# An antibody Fv against a bacterial BRCT domain-containing protein

Target, a bacterial BRCT domain-containing protein (residues unprefixed): MKDSYLVSDIFDNLSFVFTGSLEKLKRNDAKNIVELNGGRVSSSVSKNTSFLVAGSSAGSKLKKAQELGVKVITEFDFLKMIENE

Starting Fv (heavy chain H: and light chain L:, each numbered sequentially): VH: DVQLQESGPSLVKPSQTLSLTCSVTGDSITSGQWSWIRKFPGNRLEYMGFVLRSGRVSYNPSLKSRISITRDTSKNQYYLDLNSVTTEDTATYYCANEFKGYWGQGTLVTVSA VL: DIVLTQSPATLSVTPGNSVSLSCRASQSVEKLVHWYQQKSHESPRLLIKYTYLLMSGIPSRFSGSGSGTDFTLSINSVETEDFGMYFCQQVTKKSLTFGGGTKLEIK

Folding the sequences together gives this model.
């Protein structure tokens, strides 16, 4: 399976939803980073979402994540994942 | 602490296969991804390839016909085989998990008759 | 193939002054550029991921900017420990390549 190019697999089998305004990253940059590292980004939260990355001005996606028990992390937490293993 | 150490011959003849081993201590090679990178005389760096956590490999297209990267999880080692070397393959070879900042010290391999 | 051209090849600077190192890509790499430092007799050290994300332990005097084809590594008030080689690397979906490097040296 060499159809997709990856720079790493640190997000293998992980799915992310971004909501609100990020302080350091542009949303499209964050999406590209997730995908380059083996992950997926969705526009909506489901029970299969691994992480919701919540920026400022959280909206209905944050409520949905809380209702579904989806783990909510900050942009800082996400950046640490990129930096670490 | 994580340590990486390259080992193998320092001199290889043209047309032979260059074989290097990277020994990793302090971390499991199945918990990260591991790369081979070389530095030519004149300070040019070239990314050769890597093995992912899953065991899948990715190679620099310029080396694709000559390169093989494999690993042995029981020994916590991964390997570089570069076939049909020429004097242009003379370089310092590094093993690395560069995104975590782990690098070996590098080993100079000279290809010479 | 994507070619990264770093300029200047050598940059001489007096400690305390600020510098900018250039990396130009032969085609757009969006913001998918990393920066490394390599001092004499050391392995490369990752400074910045994805154009502008500073790694832990890297001094805040380092910063990165750019998009598309033109990228810059900036060092405010160069310190003596900053002298060495600097490499940009593009990490697009097509390949991974390094620039030729810029040597930062004491004036």
């Amino acid at each position: 399976m060499k159809d997709s190019y990856l720079v790493s697999d640190i997000f293998d089998n992980l799915s992310f939803v971004f909501t609100g305004s990020l302080e350091k990253l542009k949303r499209n940059d964050a999406k590209n980073i997730v995908e380059l590292n083996g992950g997926r980004v969705s526009s909506s939260v489901s029970k299969n979402t691994s992480f919701l990355v919540a920026g400022s001005s959280a909206g209905s996606k944050l409520k949905k994540a809380q209702e579904l028990g989806v783990k909510v992390i900050t942009e800082f937490d996400f950046l640490k994942m990129i930096e670490n293993e | 602490d994580v340590q990486l150490q390259e080992s193998g011959p320092s001199l290889v003849k043209p047309s032979q296969t260059l074989s290097l081993t990277c020994s990793v201590t302090g971390d499991s090679i199945t918990s990260g991804q591991w790369s081979w990178i070389r530095k030519f005389p004149g300070n040019r760096l070239e990314y050769m390839g890597f093995v992912l956590r899953s065991g899948r490999v990715s190679y620099n297209p310029s080396l694709k016909s000559r390169i093989s990267i494999t690993r042995d999880t029981s020994k916590n080692q991964y390997y570089l085989d570069l076939n049909s070397v020429t004097t242009e393959d003379t370089a310092t070879y590094y093993c690395a998990n560069e995104f975590k900042g782990y690098w070996g010290q590098g080993t100079l391999v000279t290809v010479s008759a | 193939d994507i070619v990264l051209t770093q300029s200047p090849a050598t940059l001489s600077v007096t400690p305390g002054n600020s510098v900018s190192l250039s990396c130009r890509a032969s085609q757009s790499v969006e913001k998918l550029v990393h920066w490394y430092q390599q001092k004499s007799h050391e392995s490369p050290r990752l400074l910045i991921k994805y154009t502008y994300l500073l790694m832990s332990g890297i001094p805040s005097r380092f910063s990165g900017s750019g998009s598309g084809t033109d990228f810059t590594l900036s060092i405010n008030s160069v310190e003596t420990e900053d002298f060495g080689m600097y490499f940009c690397q593009q990490v697009t979906k097509k390949s991974l390549t390094f620039g030729g490097g810029t040597k930062l040296e004491i004036k």

All structures and binding effects described here are predicted by computation, not measured at the bench.

## 1. Position H:56

The first mutant substitutes R to I at position H:56, in CDR-H2. Predicted binding is essentially unchanged, and the starting design remains the reference.

Neither side chain holds a steady contact with the target, which may be why the charge is dispensable. Hydrogen bonds from the H:S54 backbone to D9 and from L:E30 to N32 also disappear at no evident cost.

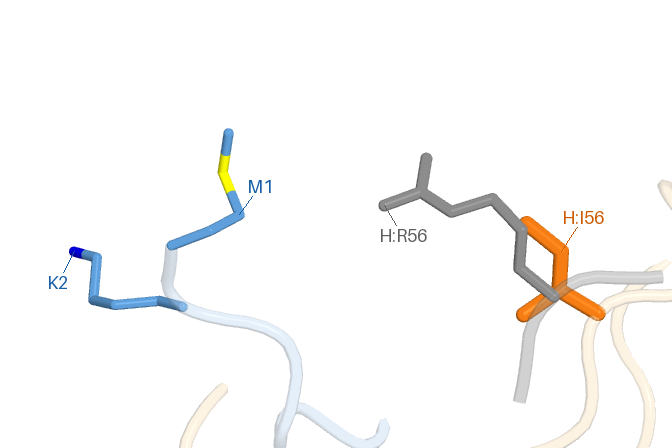
R to I at H:56 with target M1 and K2, showing the old side chain in gray, the new one in orange and target residues in blue. These views use one predicted model apiece and draw its polar contacts as dashes; some don't hold up in repeat predictions, and the text doesn't count them.

## 2. Position H:100

With K to Y at position H:100, in CDR-H3, predicted binding is reduced. The substitution is dropped.

The lysine lies against E85, the target's last residue. The tyrosine rests on N84 instead and hydrogen-bonds to it through its own backbone, while H:F99 gains contact with I10 and I82. These additions do not compensate, suggesting that a positive charge near the acidic terminus is worth more than extra packing.

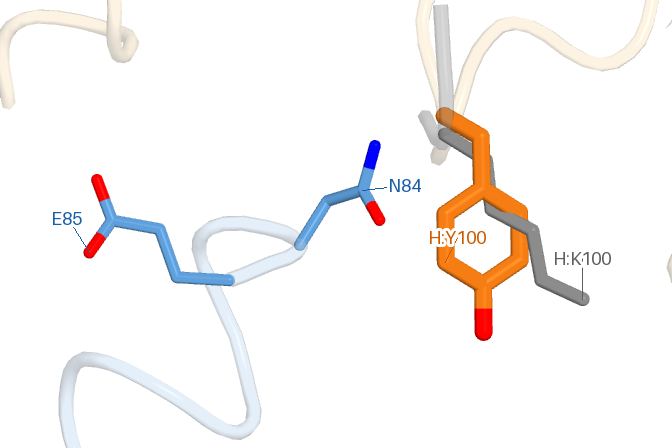
K to Y at H:100, with target N84 and E85.

## 3. Positions H:99 and L:50

This mutant combines F to N at position H:99, in CDR-H3, with Y to V at position L:50, in CDR-L2. It comes out behind in the prediction and is discarded.

In the reference, H:F99 covers V7, while L:Y50 lies against I33 and I82 and hydrogen-bonds to N37. The mutant cannot be placed reliably on the target. Losing aromatic cover over hydrophobic residues is a plausible cause, but the two substitutions cannot be judged separately.

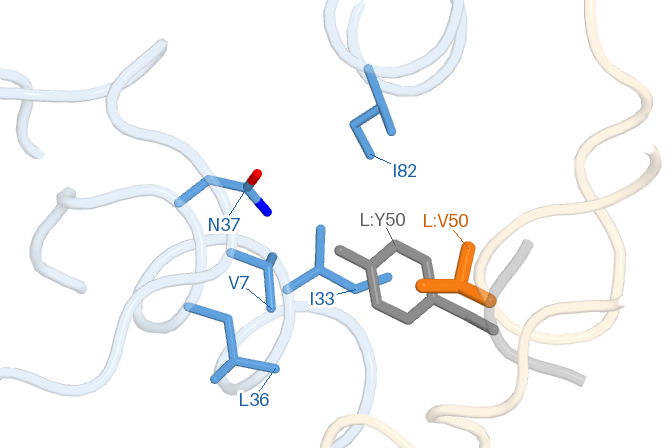
Y to V at L:50, with target V7, I33, L36, N37 and I82.

## 4. Positions H:53 and L:56

Here R to H at position H:53, in CDR-H2, accompanies S to R at position L:56, in CDR-L2. The modelled interface deteriorates, so the reference stands.

H:R53 forms a salt bridge and a backbone hydrogen bond with D9 and touches I10, whereas the shorter, mostly neutral histidine only grazes D9. L:S56 hydrogen-bonds to K80 and E83, but the arginine scarcely reaches E83. H:Q33 and H:F50 also lose their hold on the V7–S8 stretch. Either substitution could be responsible.

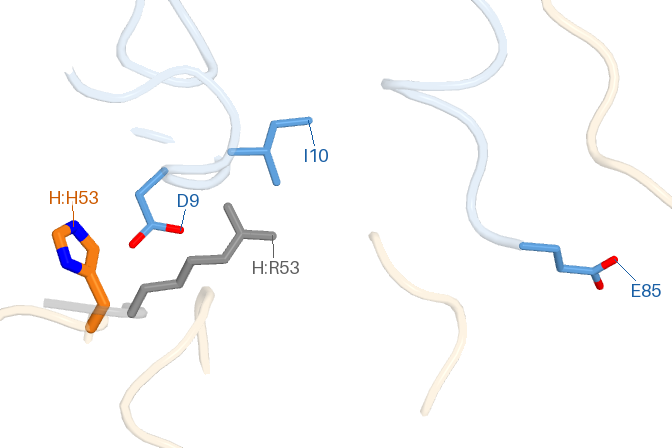
R to H at H:53, with target D9, I10 and E85.

## 5. Position L:30

After E to K at position L:30, in CDR-L1, predicted binding is stronger. This mutant becomes the reference.

The contacts do not explain the gain: the glutamate hydrogen-bonds to N32, the lysine only brushes it, and H:F50 loses contact with V7. Reversing the charge may suit a loop that sits near the target's D29.

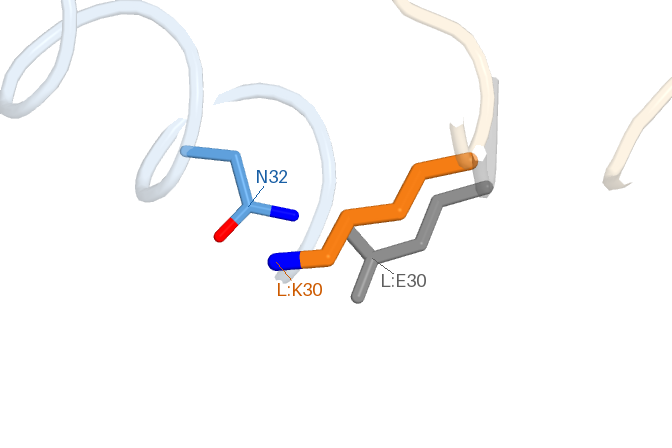
E to K at L:30, with target N32.

## 6. Position H:53

The substitution R to F at position H:53 leaves the Fv much less likely to bind, by the model. It is not kept.

The arginine pairs with the D9 carboxylate, hydrogen-bonds to the D9 backbone and lies against I10. A phenyl ring can supply neither polar interaction, and the mutant has no dependable binding pose. This single change points to H:R53 as an anchor.

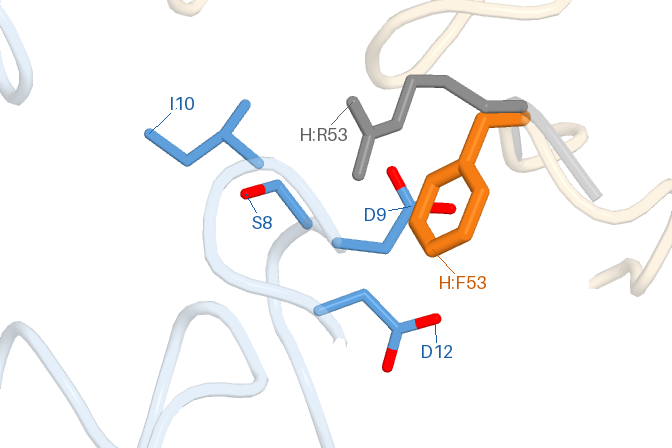
R to F at H:53, laid onto the earlier design's pose, with target S8, D9, I10 and D12.

## 7. Positions H:100 and L:31

The next mutant carries K to R at position H:100 and K to I at position L:31, in CDR-L1. The modelled interface improves, and both substitutions enter the reference.

At H:100, lysine touches N84 and E85, and arginine keeps both the charge and the E85 contact. At L:31, isoleucine gives up a salt bridge with D29 but still rests against it and also reaches I33. Nonpolar contact may outweigh an ion pair here, although the credit cannot be divided between the substitutions.

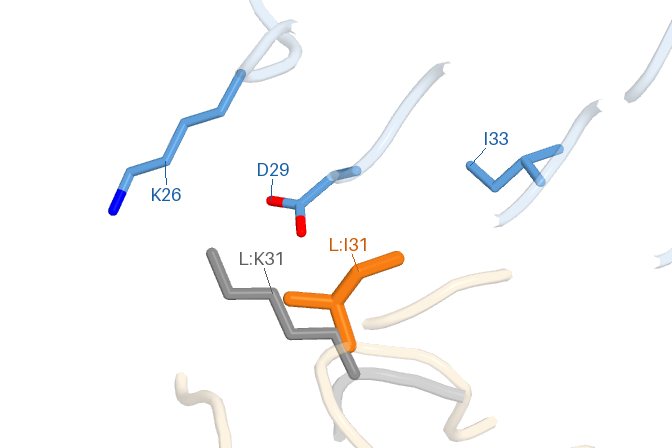
K to I at L:31, with target K26, D29 and I33.

## 8. Position L:32

Changing L to H at position L:32, in CDR-L1, leaves predicted binding about level. The reference keeps its leucine.

Leucine touches L36, while histidine spreads across N32, I33 and L36. Elsewhere, H:R53 trades its hydrogen bond to the D9 backbone for a salt bridge with E85, H:R100 bonds to the N84 backbone, and L:K30 meets N32. More contacts need not mean a better design.

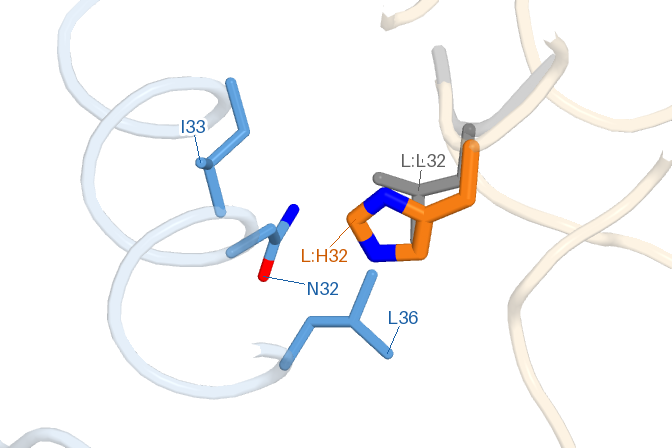
L to H at L:32, with target N32, I33 and L36.

## 9. Position H:52

Substituting L to R at position H:52, in CDR-H2, gives weaker predicted binding, and the leucine stays.

Leucine sits against S8 and D9. Arginine forms no salt bridge with D9 and instead turns to L6, hydrogen-bonding to its backbone. L:K93 also reaches L6, but H:R53 loses its bond to the D9 backbone. The longer side chain probably disturbs the fit around this anchor.

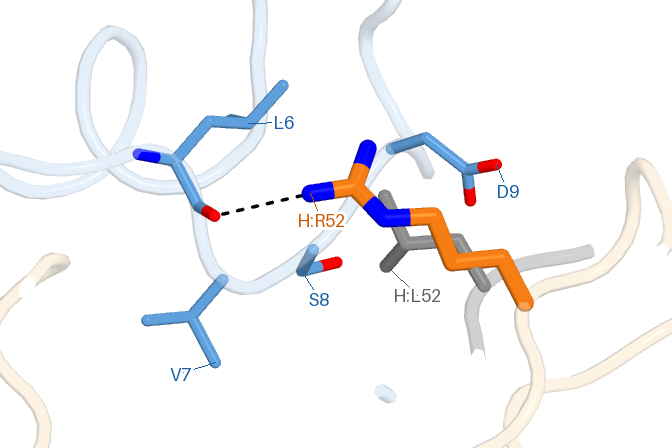
L to R at H:52, with target L6, V7, S8 and D9.

## 10. Position H:100

The mutant with R to L at position H:100 falls far behind in the prediction and is set aside.

Leucine keeps the arginine's contact with E85 and adds N84, so lost packing is an unlikely cause. As with tyrosine, the missing positive charge is the likelier one, even though neither lysine nor arginine shows a steady salt bridge here.

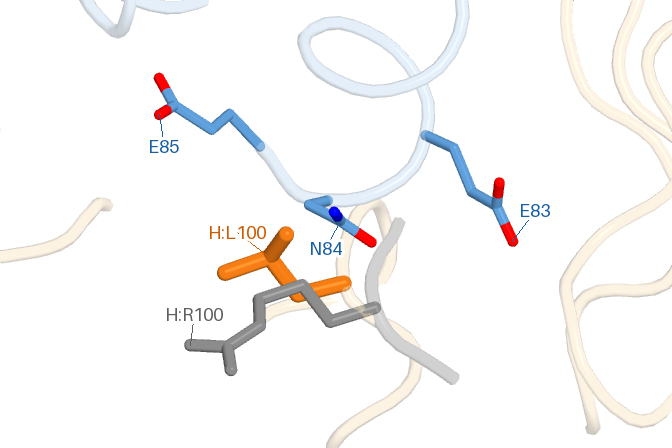
R to L at H:100, with target E83, N84 and E85.

## 11. Position L:91

Predicted binding is reduced by V to P at position L:91, in CDR-L3. The reference is retained.

The valine's backbone hydrogen-bonds to Y5. Proline loses that bond and touches V7, while L:Y52 gains contacts with D29 and the K26 backbone. Because proline lacks an amide hydrogen and restricts the main chain, it may spoil the loop's presentation to Y5.

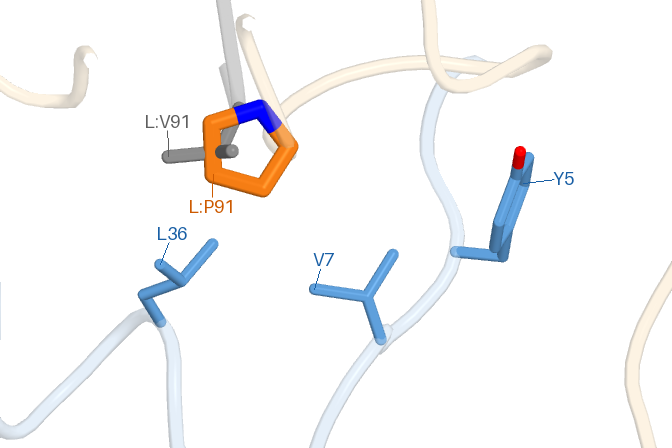
V to P at L:91, with target Y5, V7 and L36.

## 12. Positions H:50 and H:52

Two CDR-H2 substitutions come together: F to L at position H:50 and L to R at position H:52. This mutant is less likely to bind, by the model, and neither is adopted.

H:F50 covers V7, but leucine makes only glancing contact with L6. Arginine at H:52 again leaves S8 and D9 for L6. New hydrogen bonds from H:R100 and L:K93 to the backbones of N84 and E35, respectively, do not rescue it. Since the arginine is unfavorable alone, the effect of H:L50 remains uncertain.

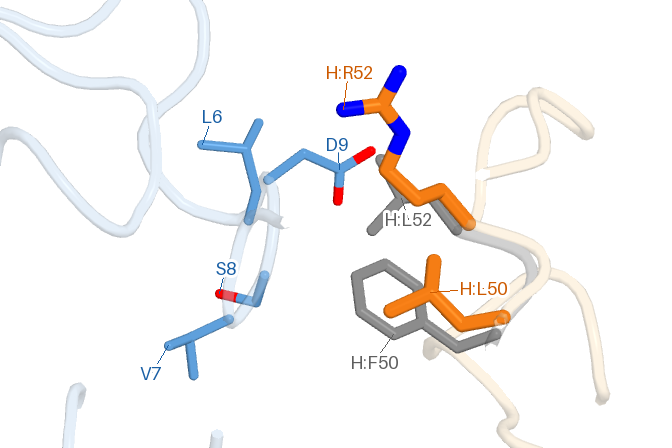
F to L at H:50 and L to R at H:52, with target L6, V7, S8 and D9.

## 13. Positions H:100 and L:56

With R to F at position H:100 and S to Q at position L:56, the modelled interface deteriorates sharply. The reference is unaltered.

Phenylalanine touches N84 in place of the arginine's E85, and glutamine loses the serine's backbone hydrogen bond to E83. H:F99 also slips off V7. The result fits the other uncharged replacements at H:100, though the glutamine may contribute.

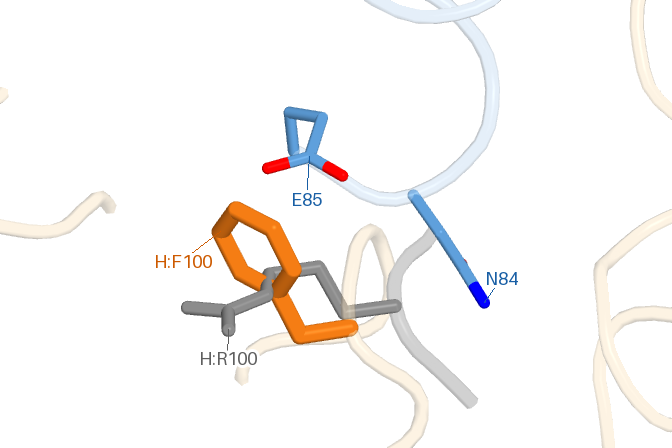
R to F at H:100, with target N84 and E85.

## 14. Position L:52

Predicted binding is improved by Y to F at position L:52, in CDR-L2, making this mutant the new reference.

The tyrosine touches L25 and hydrogen-bonds to D29 in the starting design, but has no steady contact in the reference it is compared with here. Phenylalanine settles against K24 and L25, although L:I31 loses I33. Without a hydroxyl that needs water or a partner, the ring probably fits this nonpolar surface more easily.

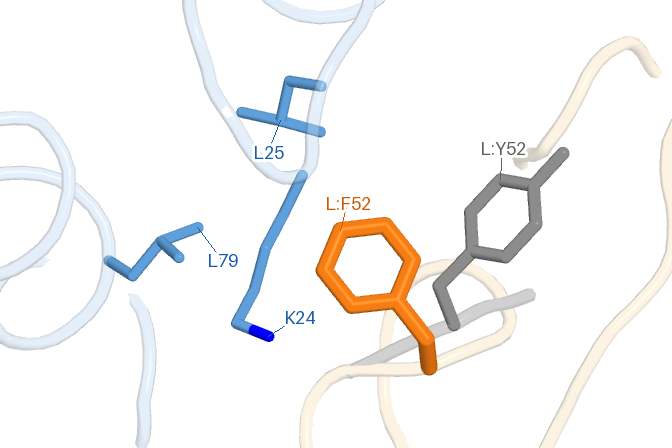
Y to F at L:52, with target K24, L25 and L79.

## 15. Positions H:54 and L:93

This mutant pairs S to K at position H:54, in CDR-H2, with K to R at position L:93, in CDR-L3. Predicted binding hardly moves, and neither substitution is carried forward.

H:S54 only skims D9, whereas lysine forms a salt bridge with D12. At L:93, both side chains just brush Y5. Meanwhile L:K94 loses its salt bridge with D3, so the gain and loss may cancel.

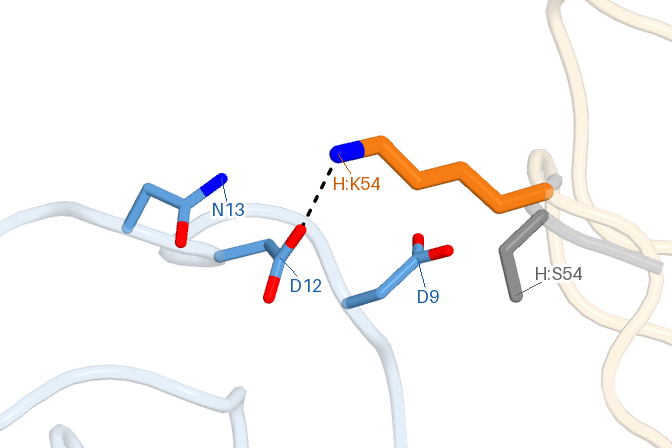
S to K at H:54, with target D9, D12 and N13.

## The resulting design

The best design is mutant 14, which carries K to R at H:100, E to K at L:30, K to I at L:31 and Y to F at L:52. Its interface is confidently modelled, and its predicted binding is far stronger than that of the starting Fv.

Its sequence is: VH: DVQLQESGPSLVKPSQTLSLTCSVTGDSITSGQWSWIRKFPGNRLEYMGFVLRSGRVSYNPSLKSRISITRDTSKNQYYLDLNSVTTEDTATYYCANEFRGYWGQGTLVTVSA VL: DIVLTQSPATLSVTPGNSVSLSCRASQSVKILVHWYQQKSHESPRLLIKYTFLLMSGIPSRFSGSGSGTDFTLSINSVETEDFGMYFCQQVTKKSLTFGGGTKLEIK

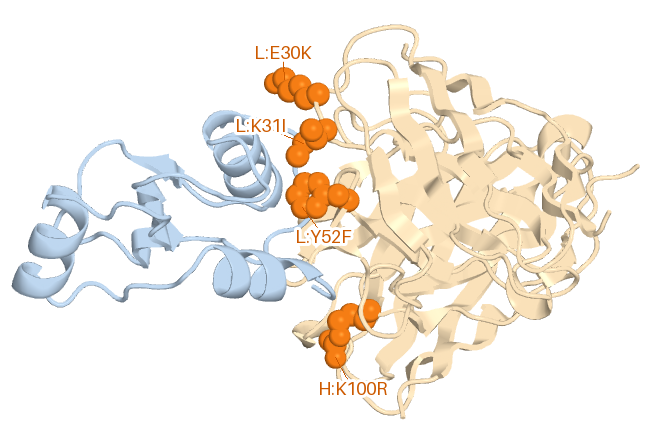
The whole final complex, with the target in pale blue, the binder in pale orange and side chains that differ from the start as orange spheres.

## What the predictions favor

Along the target's N-terminal loop, the predictions favor arginine at H:53 to hold D9, with leucine beside it at H:52. H:F50 and H:F99 cover V7, H:Q33 bonds to its backbone, and the L:V91 backbone engages Y5. At the acidic C-terminus they favor a positive side chain at H:100, while the small L:S56 bonds to E83 and N84 through its backbone.

Between these regions, the light chain supplies mostly nonpolar cover: L:Y50 on I33 and I82, L:F52 on K24 and L25, and L:L53 on L79 and I82. Lysine is preferred to glutamate at L:30, and isoleucine at L:31 is supported only jointly with H:R100. Positions H:56 and L:32 tolerate the alternatives tried.

The model argues against removing the charge at H:53 or H:100, placing arginine at H:52, or putting proline at L:91. Replacing H:F99, L:Y50 or L:S56 also looks risky, though each was tested only alongside another substitution.